Edits to a minibinder against a response regulator receiver domain

The target was a response regulator receiver domain-containing protein from Sphaerotilaceae.

Target sequence: MKVVVVEDSPLVRKHLLAALKEQPFLSVVGIAATEAEALCTVGLTRPHVVVLDLALASGSGLEVLRKLRMAGFGGTILVLSNREAEIYAPLCVQNGANAFYDKGREFERFLTDLNMLAEAPRLAASRPMTLGSLHLR

Starting binder sequence: PSFSFSPEGEEEFFRLLEEEAERSARAFKEDNLEEFVRALAEVQRLFDEAEDLDEEKRQYFISLGLRLLRRALERQ

All structures and effects on binding described here came from computational prediction, and none was measured in a laboratory.

The first variant carried Q44N in the binder's second helix, where Q44 lay against target G43 and hydrogen bonded to its backbone. It ranked higher, and the edit was kept. N44 preserved the hydrogen bond and packed against target R46, although binder L40 and F47 lost contact with target G43 and L44, respectively. The shorter amide may have suited the spacing to the target backbone better.

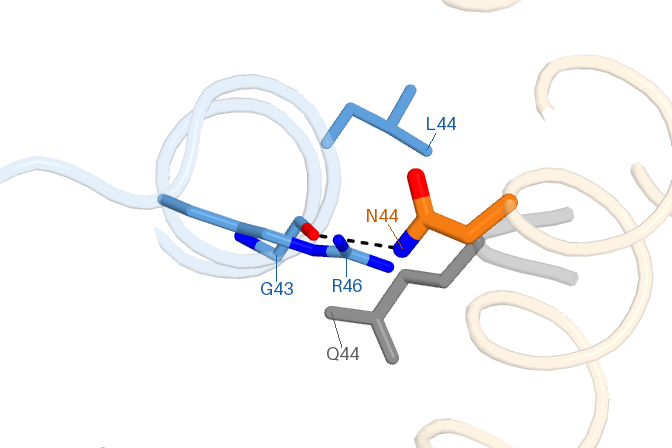
Q44N beside target G43, L44 and R46, with the old side chain in gray, the new one in orange and target residues in blue. Here and below, any dashes link polar atoms that lie close in one sampled model; the text follows the consensus of the predictions, so the two can differ.

N44Q+L66E+L73I reversed that edit and changed two leucines in the third helix: L66, which rested on target C40, and L73, which grazed target A36. The variant ranked far lower and could not be placed reliably on the target. A charged glutamate beside the largely nonpolar target C40 was one plausible cause, though its effect was not isolated.

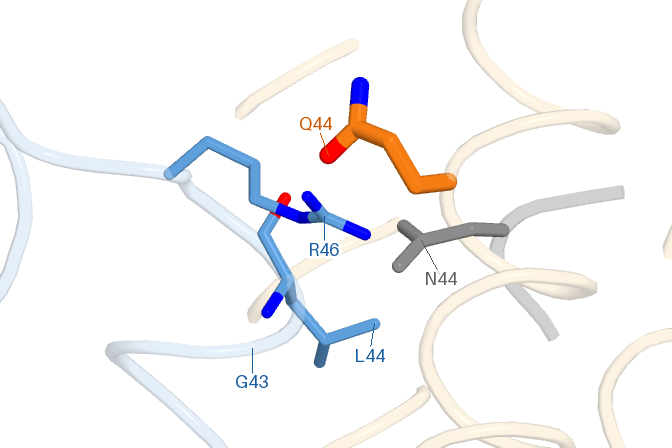
N44Q with target G43, L44 and R46.

F28N+L66Y replaced a first-helix ring that covered target E35 and A36, along with the leucine against target C40. Predicted affinity decreased sharply, and no dependable binding arrangement emerged. Loss of nonpolar surface at binder position 28, crowding at position 66, or both may have been responsible.

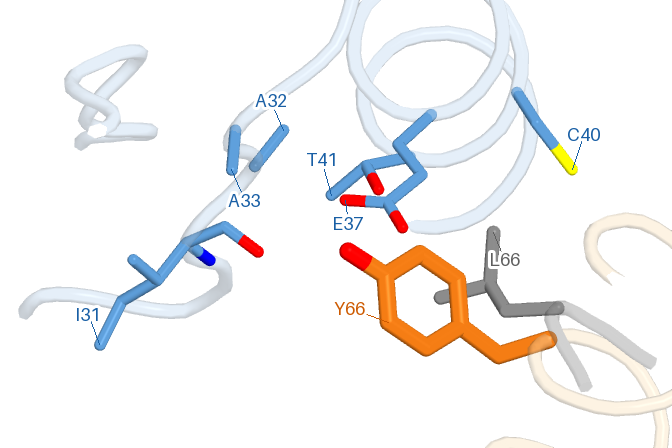
L66Y, overlaid on the earlier design's pose, near target E37, C40 and T41.

S24L changed a first-helix serine that had no consistent contact with the target. This variant ranked far higher and became the best design so far. L24 reached target C40, while binder L66 loosened from C40 and binder N44 from target R46. The leucine probably extended the binder's nonpolar face, and it may also have stabilized the helix, a conformation that leucine favors more than serine does.

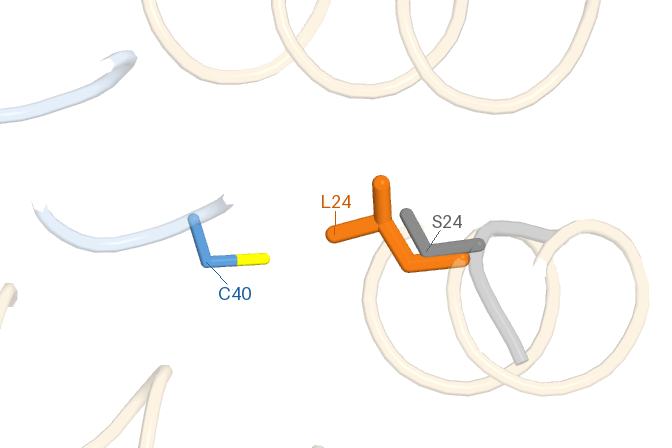
S24L beside target C40.

In L66P+L69Q, the first replaced leucine had only brushed target E37, C40 and T41, whereas the second had packed against target A36 and C40. The pair ranked far worse, leaving the binder's placement uncertain. Proline could have distorted the third helix and glutamine could have weakened a nonpolar contact, but the two effects were inseparable.

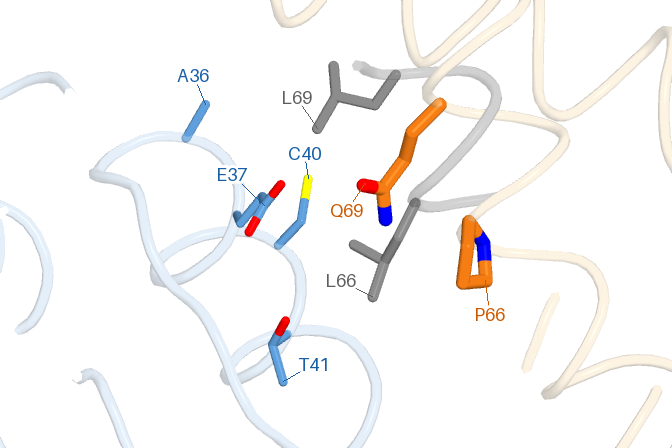
L66P+L69Q, overlaid on the earlier design's pose, with target A36, E37, C40 and T41.

F28Y+L40I altered the ring over target E35 and A36 and a second-helix leucine touching target C40 and L44. Predicted affinity increased, and both edits were carried forward. Y28 retained the ring's contacts, and I40 added target G43 to those of the leucine. Target C40 regained its contact with binder L66 and lost that with binder L24. The similar side chains may have refined the fit, although neither could be credited alone.

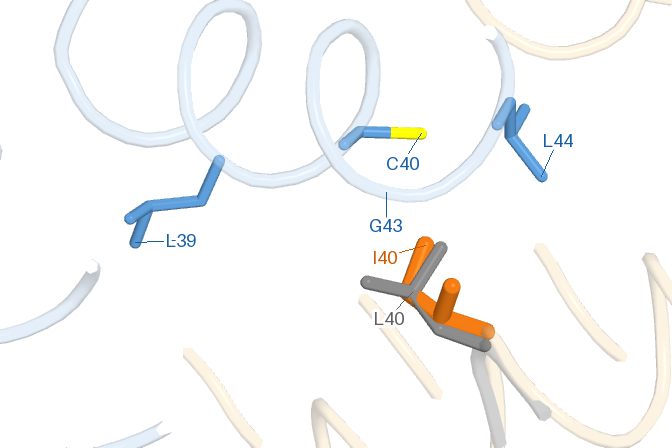
L40I among target L39, C40, G43 and L44.

Next came L33R+F36L in the second helix, where L33 had leaned on target K67 and M70, and F36 on target L39 and C40. It ranked far below the best design so far and gave no trustworthy model of the complex. Arginine may have been repelled by target K67, and leucine may have underfilled the space left by the ring.

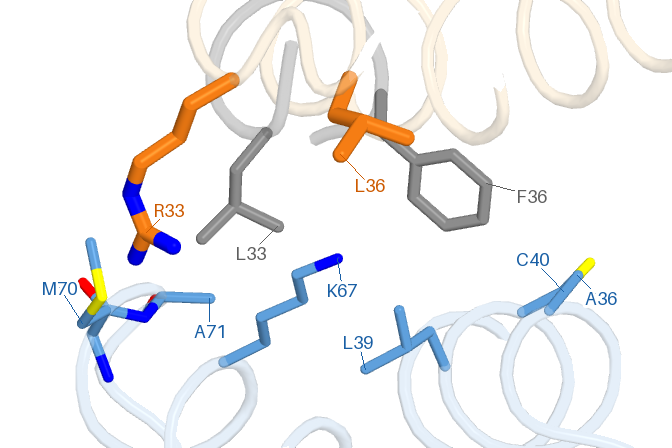
L33R+F36L, overlaid on the earlier design's pose, with target L39, C40, K67 and M70.

D31R+F36Y+V43Y changed a loop aspartate that formed a salt bridge with target K67, the ring against target L39 and C40, and a valine against target L44. A large decrease in predicted affinity followed, and the new contacts could not be assigned with confidence. The charge reversal presumably turned attraction to target K67 into repulsion, and either tyrosine could have crowded the interface.

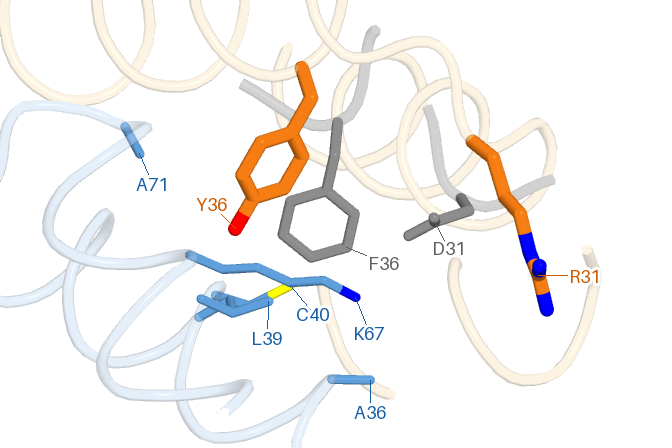
D31R and F36Y near target L39, C40 and K67.

Y28R+R70Y exchanged the ring on target E35 and A36 and a third-helix arginine that, at this stage, made only glancing contact with target E37. The variant ranked much lower. Y70 packed against target E37 and hydrogen bonded to its backbone and to target T41, and binder F36 and L66 also gained contacts. However, R28 scarcely reached target A36, and binder I40 parted from target C40 and L44. The lost packing apparently outweighed the additions.

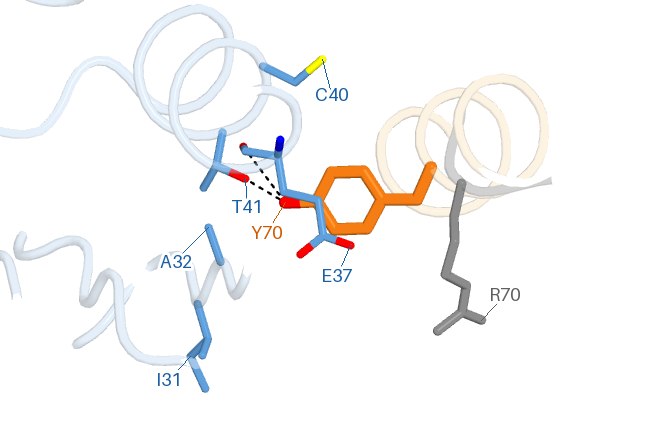
R70Y with target E37, C40 and T41.

E10K+E19R+L66V combined charge reversals at two first-helix positions, neither in steady contact with the target, with replacement of the leucine on target C40. It ranked better, and all three edits were retained. V66 packed against target E37, while K10 and R19 still had no lasting partners on the target. The compact valine may have fitted better, but an indirect effect of the altered charge could not be excluded.

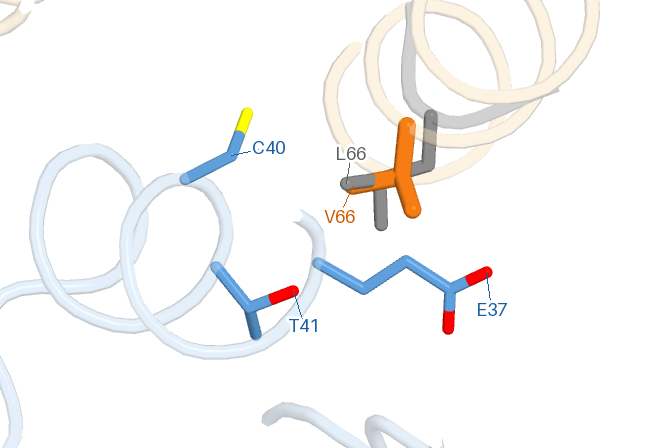
L66V beside target E37, C40 and T41.

L33Y+F36Y put tyrosines in place of the leucine touching target K67 and M70 and the phenylalanine touching target L39 and C40. Predicted affinity decreased greatly. Y33 contacted target K67 and A71, Y36 kept the old ring's partners, and they hydrogen bonded to the backbones of target K67 and A36, respectively. These contacts did not explain the decrease, though burying a hydroxyl may have cost more than its hydrogen bond returned.

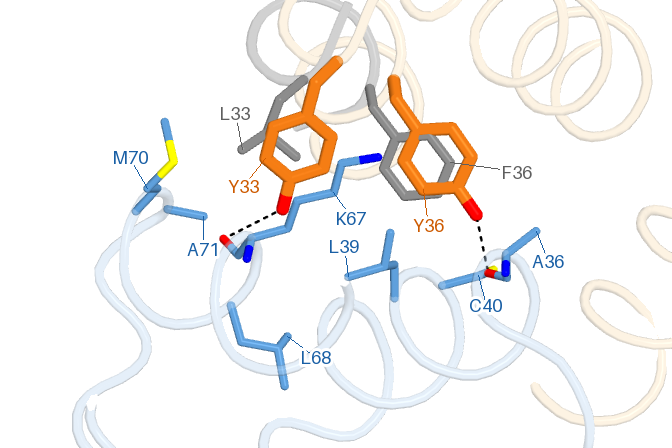
L33Y+F36Y with target A36, L39, C40, K67 and A71.

L33E+D48K+V66A altered the leucine on target K67 and M70, a second-helix aspartate salt-bridged to target R46, and the valine on target E37. The combination ranked far worse, with no reliable bound structure. Lysine probably met repulsion from target R46, and the other two edits reduced nonpolar surface, so any of the three could have contributed.

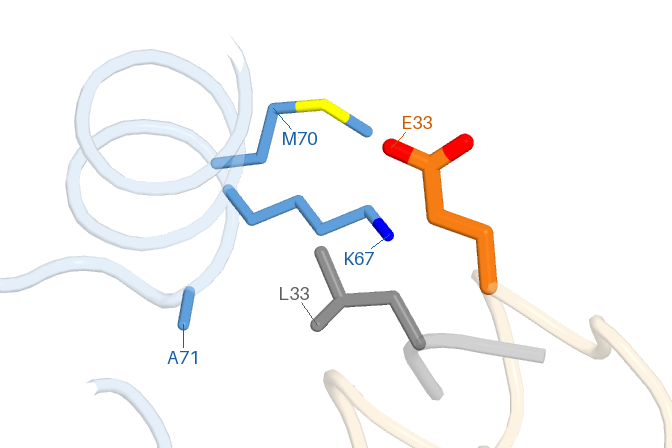
L33E near target K67, M70 and A71.

Y28A+I40F+D48G replaced the ring on target E35 and A36, the isoleucine on target C40, G43 and L44, and the aspartate paired with target R46. It ranked far lower, and the binder shifted on the target. F40 lay against target V42, G43, L68, A71 and F73, A28 touched target A36 and L39, and G48 hardly reached target R46. Despite some new contacts, binder N44 lost its hydrogen bond, binder F36 and I62 lost packing, and binder D31 approached the like-charged target E35. The larger residue at position 40 may have displaced a binder that had also lost two anchors.

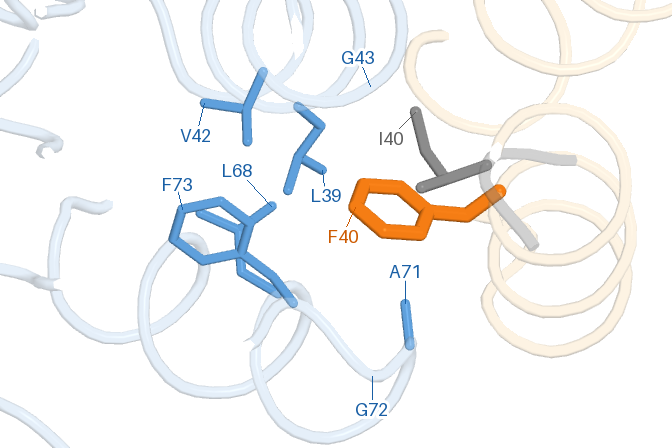
I40F, with the old binder overlaid on the new pose, among target V42, G43, L68, A71 and F73.

Q59M+R70L changed two third-helix residues, a glutamine that skimmed target V29 and an arginine that by then formed a salt bridge with target E37. The ranking was essentially unchanged, and the edits were not kept. M59 packed against target V29 and L70 against target E37, while binder L69 lost contact with target A36. The added packing may have roughly offset the losses.

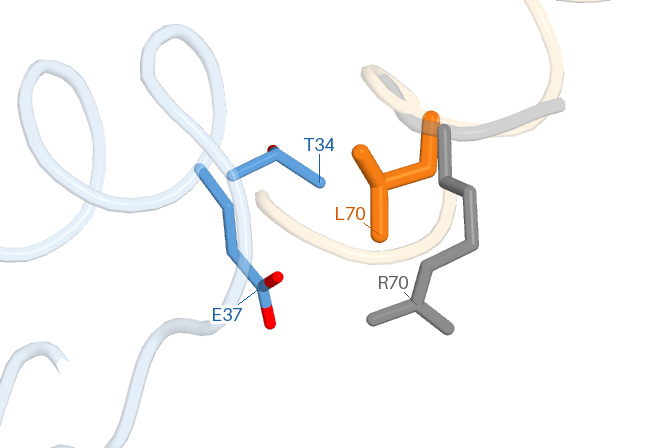
R70L beside target T34 and E37.

The single edit L33W enlarged the residue resting on target K67 and M70. Predicted affinity stayed about the same, so leucine remained. W33 contacted target L39, K67 and A71 and hydrogen bonded to the K67 backbone. Tolerance of so large a ring suggested, without proving, that F36Y had been the more harmful part of L33Y+F36Y.

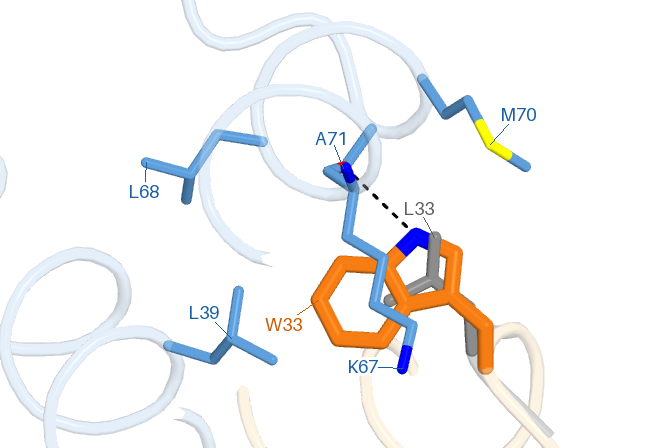
L33W with target L39, K67, M70 and A71.

S4R+E35G altered a loop serine and a second-helix glutamate of the binder, neither of which engaged the target consistently. The variant ranked about level with the best design so far and was not adopted. The new residues made no steady contacts either, which probably accounted for the lack of effect.

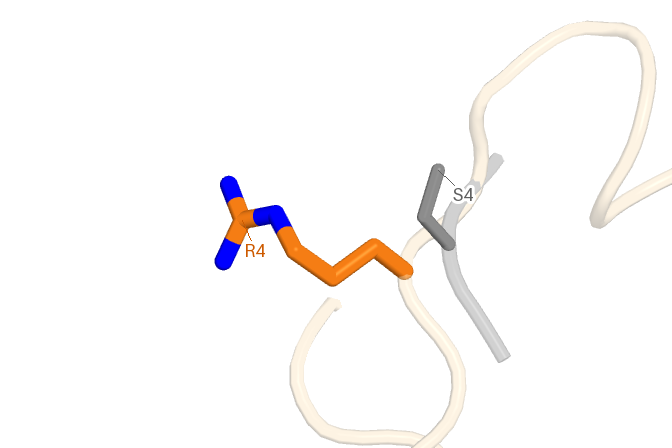
S4R, with no target residue near enough to be drawn.

V66Q substituted an amide for the valine packed against target E37. It ranked lower, and valine was retained. Q66 hydrogen bonded to target T41 but gave up the packing on E37. A flexible polar side chain that could bond equally well to water probably gained too little from that exchange.

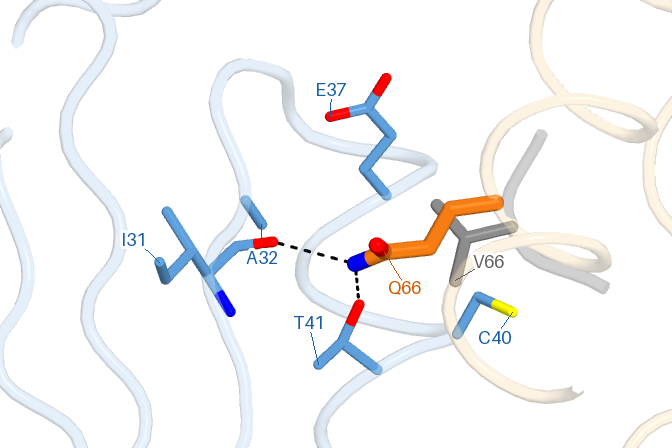
V66Q near target E37, C40 and T41.

The best design overall carried E10K+E19R+S24L+F28Y+L40I+Q44N+L66V. It ranked far higher than the starting design, and its interface was predicted with confidence.

Final binder sequence: PSFSFSPEGKEEFFRLLEREAERLARAYKEDNLEEFVRAIAEVNRLFDEAEDLDEEKRQYFISLGVRLLRRALERQ

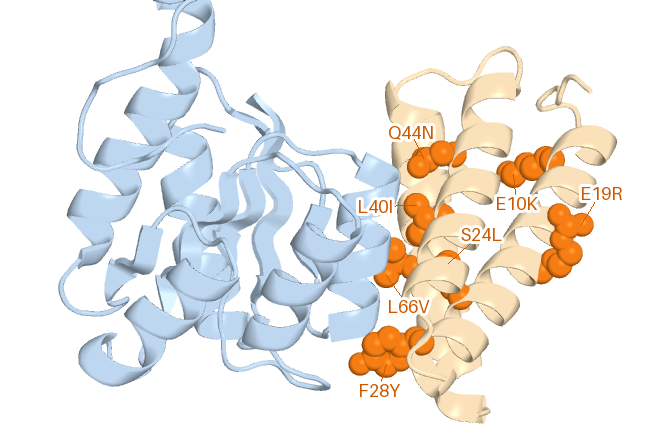
The final complex, with the target in pale blue, the binder in pale orange and side chains that differ from the start as orange spheres.

The predictions favored a nonpolar binder face over target A36, L39, C40, G43 and L44, supplied by binder Y28, F36, I40, V43, I62 and L69. Around it, binder D31, D48 and R70 formed salt bridges with target K67, R46 and E37, respectively, although R70 could give way to leucine alongside Q59M. The clearest single preferences in the binder were leucine over serine at 24, even though its direct contact did not persist, and asparagine over glutamine at 44, bonded to the target G43 backbone. Valine was preferred to glutamine at binder position 66, and either leucine or tryptophan served at 33. Combined edits pointed less firmly to an aromatic ring at 28, phenylalanine at 36 and a branched aliphatic residue at 40.

With the same caution, the predictions disfavored positive charges facing target K67 or R46, a charge at binder position 33, proline within the third helix, and added bulk or polarity at the center of the nonpolar face. They favored preserving close nonpolar packing over trading it for new hydrogen bonds.